Scientist: The target is an OB-fold nucleic acid binding domain protein from a bacterium.
Target sequence: MKKSDWLSAVLIILLAAGPLASQAQEKIISWEEAGNYIGREVVVEGTIVRTFNSGRACFLNFHPDYQRYLSLVILAADFLRFPPQPEQYFLNKKVRARGRVQLYRGRLEIILNSPAQITVTGEQPGSEKQGLKEVPETDRTIPSGAITEKVKEISWEEAAAHYGQTVWVRGAVVAANNTGKACFLNFHRNWKRYFTAVIFASDFDRFPGPPEKLYLNREVRIFGRVREYQGKPEIIVESPEQIEIIR
Starting nanobody: QVQLQESGGGLVQAGGSLRLSCAASGRTFRTFYMGWFRQAPGKEREFVATISLILGRTYYTDSVKGRFTISRDNAKNTVYLQMNSLKPDDTAVYYCAANGGSVTRFRRPEKIEYWGQGTQVTVSS

A model of the two together, with the target as the first chain:
């Protein structure tokens, strides 16, 4: 119980005070200021720009440097209380989160054990749903006789030079955004400019699990025809056969 | 739109071999798996084998592992089932199947988008 003493002591203190979650008049601070409030219950505001779900905990981060800056943490015991796939649900959303700022193993954290602690107040501009358009059948068809062994591999940075070609596109998936209508696997945070792999909702059940969980933070290669959509390269992925996980 | 044409069925003695072929025709081809099901008299149609069209991975039901080999010829858009060491229990109508999904979906007959007409395989003792 020694590790849980830190979390249990914090939770016990909160439970002993009972209505700490009802302190609606608490000061709203920016996530950058959280280090000045260790040990205090606050409401932090910011946009979630990075997430990570270890299976034991889900981290919602306001900055890519999670070791320096505040994380919101959902423990696995509480996952079912939150929207499914909280690492995807909260990504790119502006939130207000209430809780005690604590230092755990050198990291600033607020533990979220109830969805009442976090409110989505807006989405970041440019994090709006990546467009879903009807894809013409010719854009979905893999040409007869396309032999994957002979198909060239390009980097995701090169994809815009290969419109109309069937290729393997290699890269690390740095963000995954599932809108319910489509899942977007992004290889750069500026998804409006750079290569994206798109999985439509009608194909989700072809995958052995949620596509955004399968591929996020993985190095992959994506097989398919590169199309131009709104000035950027995309591949429509209709099957897990089009994605090979490298590492 | 996709048509599947099977061939290679017939009568064979136990311990013998047969090779089934399935040629796919048509241009609107969204299927990433092709393979085989079989249906014995009085039984439900069951999965036998499938091959992924992009990665070349093969999958088999347990009762045929080591005896049956599925392969493909990309240039001919054709899938083959080499059936060796045939047993009377292998007697069935064999159906070529194609869908645009996954191995999980391919194992479910209700998820198959395209069926062949079937070819009879009879293994006599």
């Amino acid at each position: 119980m020694k590790k849980s003493d830190w979390l249990s002591a914090v939770l016990i203190i909160l439970l002993a005070a009972g209505p700490l979650a009802s302190q609606a008049q608490e000061k709203i601070i920016s996530w950058e200021e959280a280090g000045n409030y260790i040990g205090r219950e606050v409401v932090v505001e910011g946009t979630i720009v990075r997430t990570f779900n270890s299976g034991r905990a889900c981290f919602l981060n306001f900055h890519p440097d999670y070791q320096r800056y505040l994380s919101l943490v959902i423990l696995a015991a509480d996952f079912l209380r939150f929207p499914p796939q909280p690492e995807q649900y909260f990504l790119n959303k502006k939130v207000r989160a209430r809780g005690r700022v604590q230092l755990y193993r050198g990291r600033l954290e607020i533990i979220l054990n109830s969805p009442a602690q976090i409110t989505v107040t807006g989405e970041q501009p440019g994090s709006e749903k990546q467009g879903l358009k009807e894809v013409p059948e010719t854009d979905r068809t893999i040409p007869s006789g396309a032999i994957t062994e002979k198909v060239k591999e390009i980097s995701w940075e090169e994809a815009a030079a290969h419109y109309g070609q069937t290729v393997w596109v290699r890269g690390a998936v740095v963000a995954a955004n599932n809108t319910g209508k489509a899942c977007f696997l992004n290889f750069h945070r500026n998804w409006k400019r750079y290569f994206t792999a798109v999985i439509f909702a009608s194909d989700f059940d072809r995958f052995p699990g949620p596509p955004e969980k399968l591929y996020l933070n993985r190095e992959v290669r994506i097989f398919g025809r590169v199309r131009e959509y709104q000035g950027k390269p995309e591949i429509i992925v209709e099957s897990p056969e089009q994605i090979e996980i490298i590492r | 739109q996709v048509q599947l044409q099977e061939s290679g069925g017939g009568l064979v003695q136990a311990g013998g071999s047969l090779r089934l072929s399935c040629a796919a025709s048509g241009r609107t081809f969204r299927t990433f798996y092709m393979g085989w099901f079989r249906q014995a008299p009085g039984k439900e149609r069951e999965f036998v084998a499938t091959i992924s069209l992009i990665l070349g991975r093969t999958y088999y039901t347990d009762s045929v592992k080591g005896r049956f080999t599925i392969s493909r010829d990309n240039a001919k858009n054709t899938v083959y089932l080499q059936m060796n060491s045939l047993k009377p229990d292998d007697t069935a109508v064999y159906y070529c199947a194609a869908n645009g999904g996954s191995v999980t979906r391919f194992r479910r007959p209700e998820k198959i988008e395209y069926w062949g007409q079937g070819t009879q395989v009879t293994v006599s003792s």
Every structure and every verdict on binding here comes from computation, not from a measurement.

Scientist: Counting residues straight along each chain, the first step makes four substitutions: F29P, R30L and F32P in CDR1, and L55R in CDR2. Tighter, looser, or the same?

Colleague: Tighter, by prediction, so all four carry forward as the new baseline. Before, R30 paired with target E238 but sat near the like-charged R206, F32 packed across E238, S239, E241 and Q242, and L55 lay on W168 and E241. Now L30 packs on E238 and Q242 while its backbone hydrogen-bonds to R206 and E238. P32 keeps only S239 and E241, and R55 forms a salt bridge with E241. P29, like F29, has little contact. Removing R30's clash of charge with R206 may help, but the binder also sits differently, so no single substitution earns the credit.

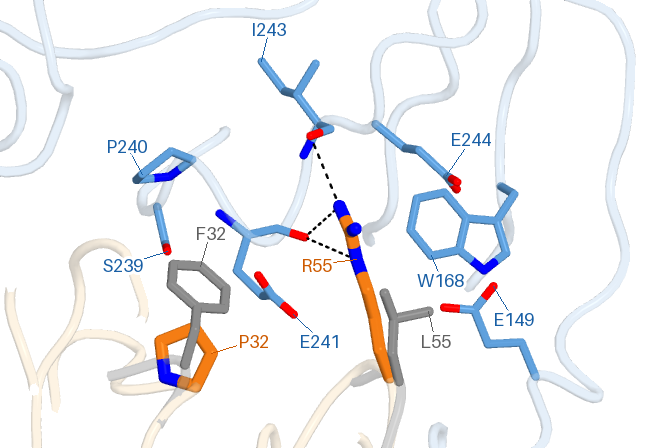
Close-up of L55R and F32P near target residues W168, S239, E241 and E244, with the old side chains in gray, the new ones in orange and the target's residues in blue. These views use one predicted model apiece and draw its polar contacts as dashes; only those that persist from model to model count as bonds in the text.

Scientist: Next come L53Y in CDR2 and G100L in CDR3. Does the pair damage the interface?

Colleague: Yes, predicted binding suffers badly, and the baseline stays. L53 had no steady contact, while G100's backbone hydrogen-bonds to target S239. With both changes, the model no longer commits to a way of docking. Glycine has no side chain, so leucine's bulk may crowd that close approach, though Y53 could equally be at fault.

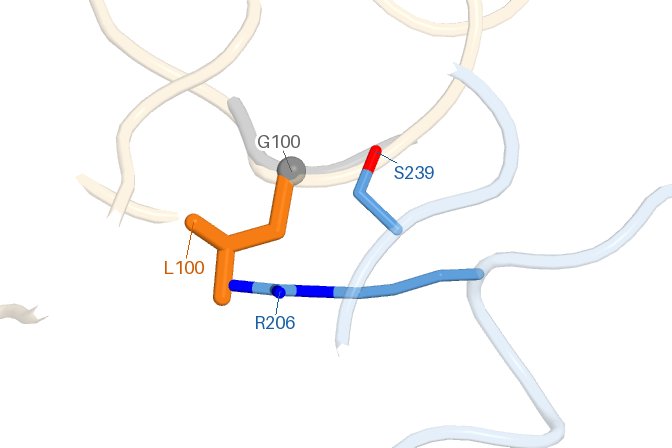
Close-up of G100L near target residues R206 and S239.

Scientist: What do I54L, in CDR2, and G101S, in CDR3, do to the affinity?

Colleague: They lower it sharply, according to the prediction, and neither is kept. I54 is buried against target I142, W168, F223, E241 and Q242; G101 only grazes R206, S239 and P240. The variant's docking can't be trusted, so there are no new contacts to read. Leucine is as greasy as isoleucine and the same size, so the contacts don't explain the size of the loss.

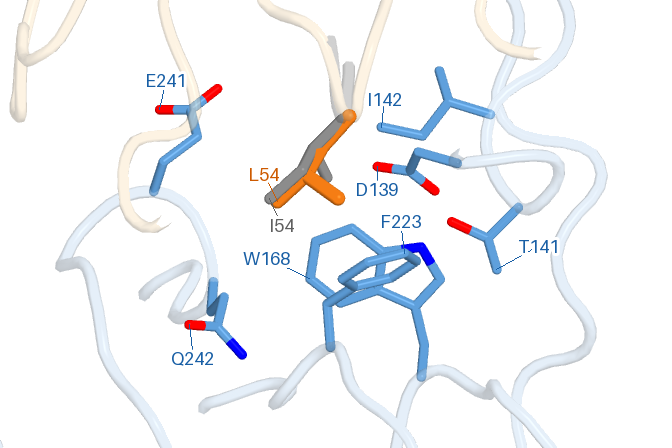
Close-up of I54L near target residues I142, W168, F223, E241 and Q242.

Scientist: Suppose someone swapped in R55S and G56P, neighbors in CDR2. An upgrade?

Colleague: No, a steep downgrade in the predictions; the baseline is unchanged. R55 pairs with E241, packs on E241 and E244, and its side chain hydrogen-bonds to the backbone of E241 and I243. Serine is short and uncharged, so it probably can't replace that. G56 touches nothing steadily, but a proline there could stiffen the loop, and the two effects can't be separated.

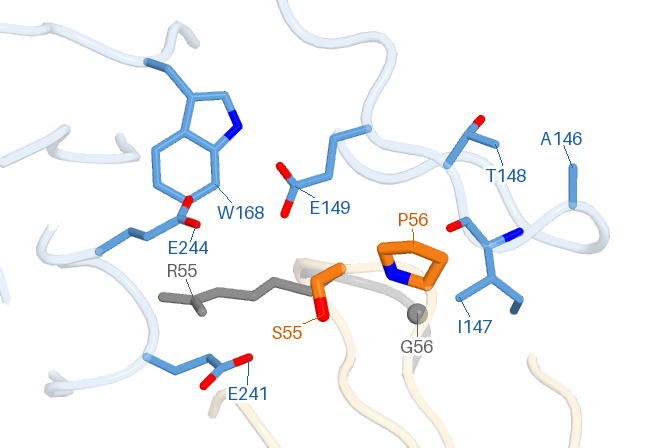
Close-up of R55S and G56P near target residues W168, E241 and E244.

Scientist: I need a binder at least as good as the baseline. Does the variant with P32Y, Y33F, R55G and S102P clear that bar?

Colleague: No, it is predicted to fall far short, and none of the four is adopted. P32 packs on S239 and E241, Y33 packs on and hydrogen-bonds to E241, R55 holds E241, and S102, in CDR3, brushes R206 and P240. No believable arrangement of the complex emerges afterwards. Losing R55's charge beside E241 is a plausible cost, but four changes at once hide the culprit.

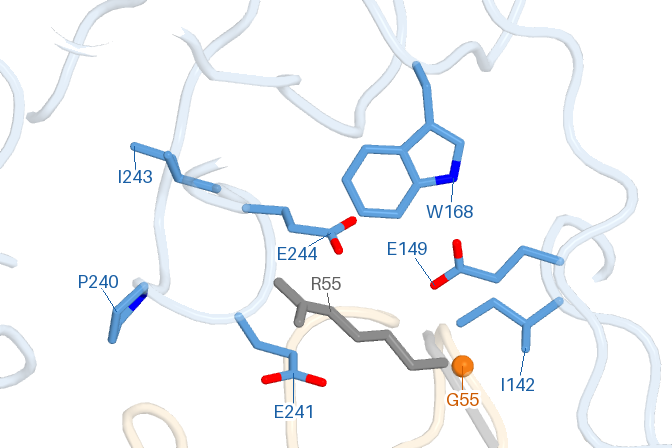
Close-up of R55G near target residues W168, P240, E241, I243 and E244.

Scientist: Would R27W, in CDR1, with G100E, in CDR3, leave the binder binding any differently?

Colleague: Yes, much more weakly, by prediction, so both are dropped. R27 has no steady partner in the baseline; G100 has its backbone hydrogen bond to S239. The predicted docking dissolves here too. As with leucine, glutamate puts a side chain where glycine has none, so crowding is a fair suspicion, though W27 isn't cleared.

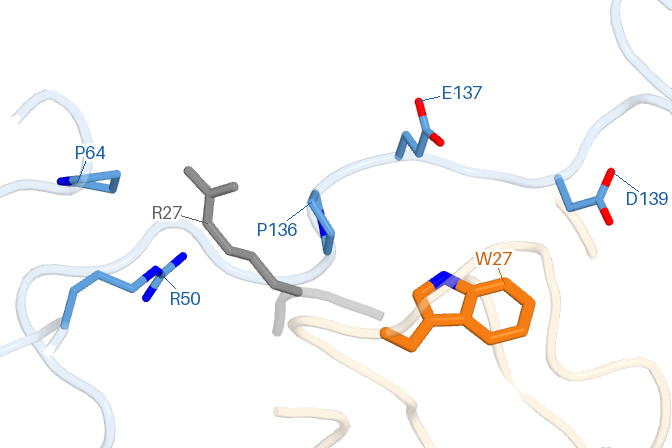
Close-up of R27W near target residues P136, E137 and D139.

Scientist: Y33F returns, this time with V103P in CDR3. Verdict?

Colleague: Tighter, in the model's view, and both join the baseline. F33 still packs on target E241 but gives up the tyrosine's hydrogen bond to it. Position 103 has no steady contact before or after. The binder shifts a little, and R105 stops packing on R206. The listed contacts show losses rather than gains, so they don't explain the improvement. At least Y33F alone now looks an unlikely cause of the earlier failure.

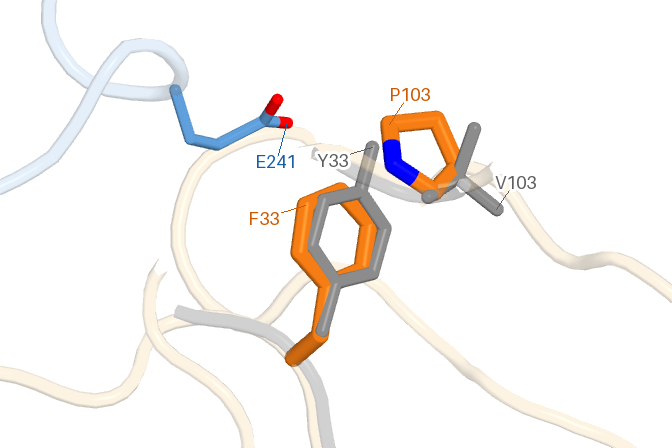
Close-up of Y33F and V103P near target residue E241.

Scientist: Now F33M in CDR1 and L53I in CDR2. Do they harm the interface?

Colleague: No, they are expected to benefit binding, and both are kept. M33 goes on packing against E241. I53 now packs on target I147, which L53 only skimmed: greasy against greasy, a sensible match. Elsewhere, R105 gains packing and a salt bridge with D205, and R55 adds a hydrogen bond to the backbone of P240. Which substitution matters more is open.

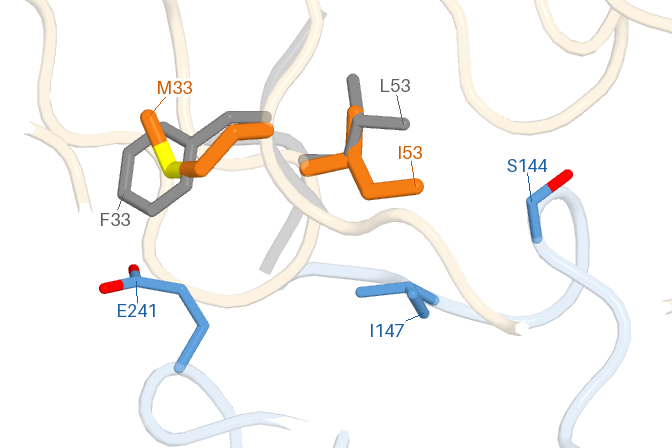
Close-up of L53I and F33M near target residues S144, I147 and E241.

Scientist: What do R27E, G101D and S102H do to the affinity?

Colleague: They lower it by a wide margin, the prediction says, and the baseline stands. All three positions make only light contact: R27 with T141, G101 with R206, S239, P240 and E241, and S102 with R206, P240 and E241. The variant has no dependable pose. D101 would bring a negative charge close to E241, which may repel it, but the step doesn't isolate that.

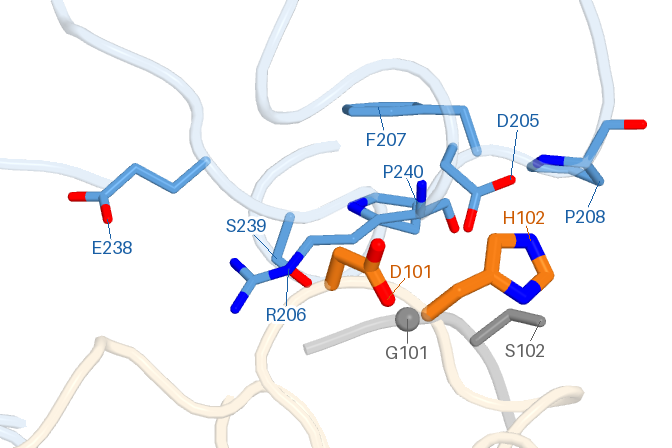
Close-up of S102H and G101D near target residues R206, E238, S239 and P240.

Scientist: Would P29D, L30R and I53L together be an upgrade?

Colleague: No, a downgrade by prediction, though not a collapse; none is retained. The binder still docks. D29 packs on I142 but sits near the like-charged E238. R30 gains salt bridges with D203 and E238, yet lies close to R140 and R206. L53 still packs on I147. The likely lesson is that new charges here meet their own kind as well as partners.

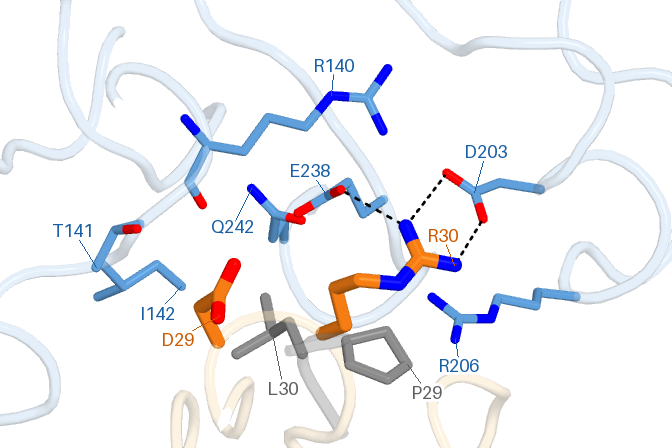
Close-up of L30R and P29D near target residues R140, I142, D203, R206 and E238.

Scientist: Does the variant with T31N, I53Y, S102N and R105Q match the baseline or better it?

Colleague: Neither; it is predicted to fall far below, so the baseline holds. T31 and S102 touch the target lightly, and I53 packs on I147. R105 does more: it pairs with D205, packs on D205 and R206, and hydrogen-bonds to D205's backbone. Glutamine has no charge to pair with D205, a probable cost. The model finds no secure docking, and blame can't be divided among the four.

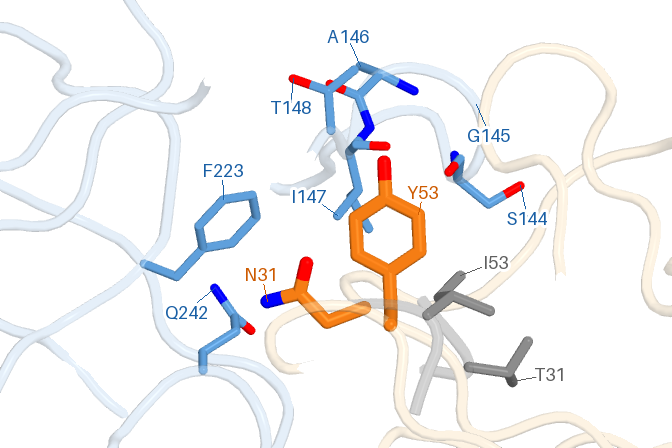
Close-up of I53Y and T31N near target residues S144, I147, T148 and F223.

Scientist: P32Y and R55G come up again, now with T104S in CDR3. Any different from the baseline?

Colleague: Yes, far weaker in the predictions, and all three are discarded. P32 loses its place on S239 and E241, and R55 its salt bridge with E241 and its hydrogen bonds to the backbone of P240, E241 and I243. T104 had no steady contact to lose. Once more the pose is unreliable. Glycine offers no side chain to replace arginine's contacts, but P32Y has accompanied it both times.

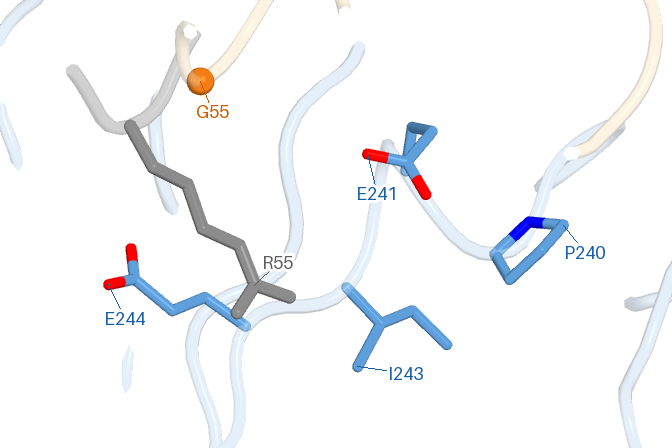
Close-up of R55G near target residues P240, E241, I243 and E244.

Scientist: P29V, M33D, I54A and R55L: tighter, looser, or the same?

Colleague: Looser, and heavily so, by prediction; the baseline doesn't move. P29 barely meets R206 and E238, M33 packs on E241, I54 fills a pocket of contacts with I147, W168, F223, E241 and Q242, and R55 grips E241. Nothing trustworthy replaces them. D33 would set a negative charge against E241, a plain reason for trouble, though I54A also strips away greasy bulk.

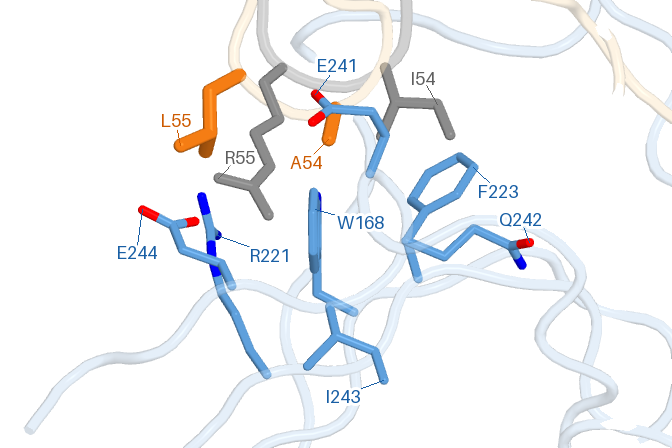
Close-up of I54A and R55L near target residues W168, F223, E241 and E244.

Scientist: R55L again, with I53L in CDR2 and N99D in CDR3. Is the interface damaged?

Colleague: No, binding is predicted to improve, and all three carry forward. L55 gives up the salt bridge and hydrogen bonds, packing instead on W168 and E244. L53 only lightly touches I147, position 99 has no steady contact either way, and R105 loses its packing on D205. Greasy contact with W168 may make up for the lost charge pair, but the credit stays shared.

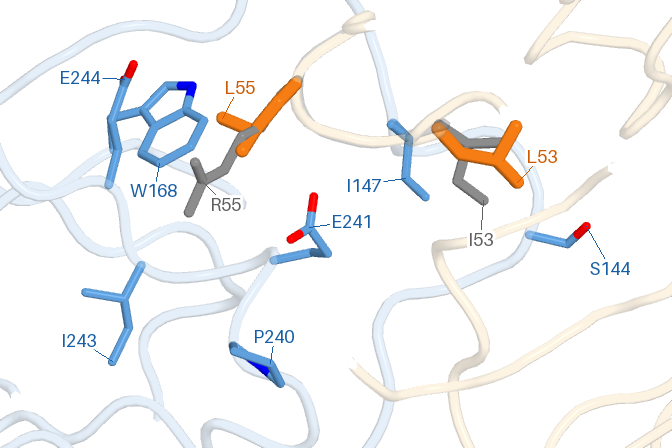
Close-up of R55L and I53L near target residues I147, W168, E241 and E244.

Scientist: What do P29S and G101H do to the affinity?

Colleague: They lower it greatly, by prediction, and the baseline remains. P29 and G101 both make only glancing contact, P29 with R206 and E238, G101 with R206, S239, P240 and E241. The complex can't be placed with any confidence. Histidine's bulk may not fit where glycine sits, but the contacts alone don't settle it.

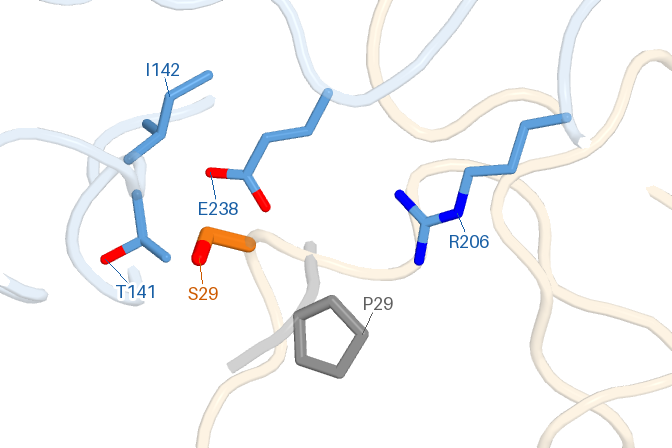
Close-up of P29S near target residues I142, R206 and E238.

Scientist: And P29K with L30Y in CDR1: an upgrade?

Colleague: No, a plain downgrade in the model, so neither is taken. K29 finds no steady partner. Y30 keeps the backbone hydrogen bond to R206 and packing on E238, but loses the backbone bond to E238 and the packing on Q242. The binder shifts, and framework N74 loses its hydrogen bond to the backbone of I147. Tyrosine's larger ring may fit less well than leucine.

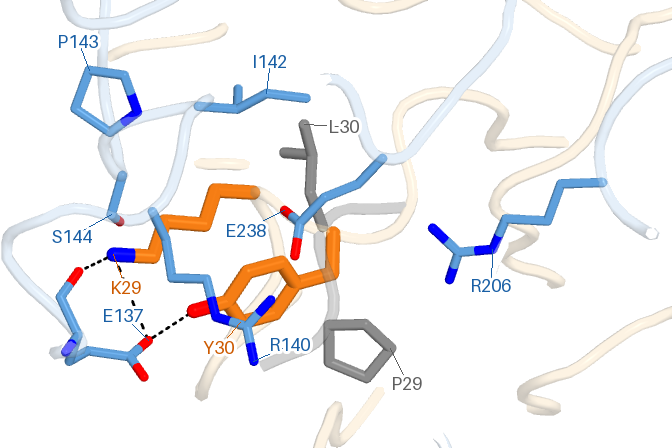
Close-up of L30Y and P29K near target residues R140, I142, R206 and E238.

Scientist: Does the variant with T28L and G101R clear the baseline's bar?

Colleague: No, it is predicted to miss by a long way, and the baseline stays. Here contacts are visible: L28 packs on S144 and I147, and G26 gains hydrogen bonds to S144. But R101 sits close to R140 and R206, L30 loses its backbone bonds to R206 and E238, and P32 leaves S239. Repulsion between like charges is the likeliest reason.

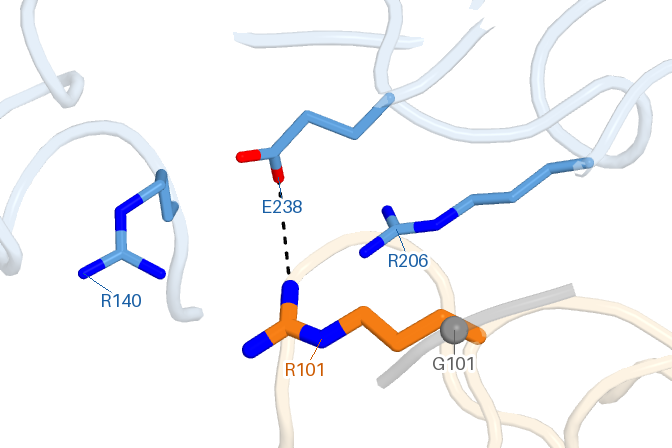
Close-up of G101R near target residues R140, R206 and E238.

Scientist: So which design finishes on top?

Colleague: The one with R55L, I53L and N99D added to the earlier gains. It is predicted to bind far better than the start, with a confident interface.
Final design: QVQLQESGGGLVQAGGSLRLSCAASGRTPLTPMMGWFRQAPGKEREFVATISLILGRTYYTDSVKGRFTISRDNAKNTVYLQMNSLKPDDTAVYYCAADGGSPTRFRRPEKIEYWGQGTQVTVSS

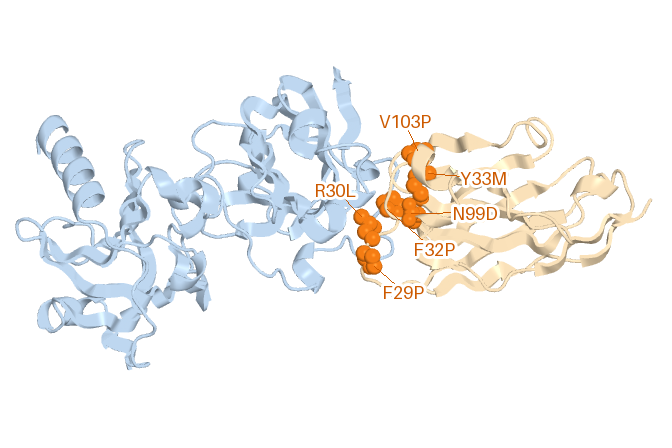
The whole final complex, with the target in pale blue, the binder in pale orange and the side chains that differ from the start as orange spheres.

Scientist: What does this target want from a binder?

Colleague: The predictions favor a greasy CDR2 center: I54 against W168, F223 and I147, with L55 beside it on W168 and E244. Both replacements of I54 came in steps that failed badly. Position 55 is more forgiving, since arginine and leucine each appear in improved designs, while serine and glycine appear only in failures. At 53, leucine or isoleucine works near I147; tyrosine came only with large losses.

In CDR1, an uncharged residue suits position 33 against E241, and L30 and P32 suit their places beside E238, S239 and E241. Every replacement of P29 came with a loss, always in company. In CDR3, keep G100 and G101 small: every larger residue tried there accompanied a steep drop. Keep R105 near D205 and R206 too, though its only replacement came among four changes.

S52 at E241, R57 at E244, R72 at E149 and E113 at R206 also make polar or charged contacts, but were never varied. Above all, avoid placing positive charge by R140 and R206, or negative charge by E238 and E241, without a clear partner.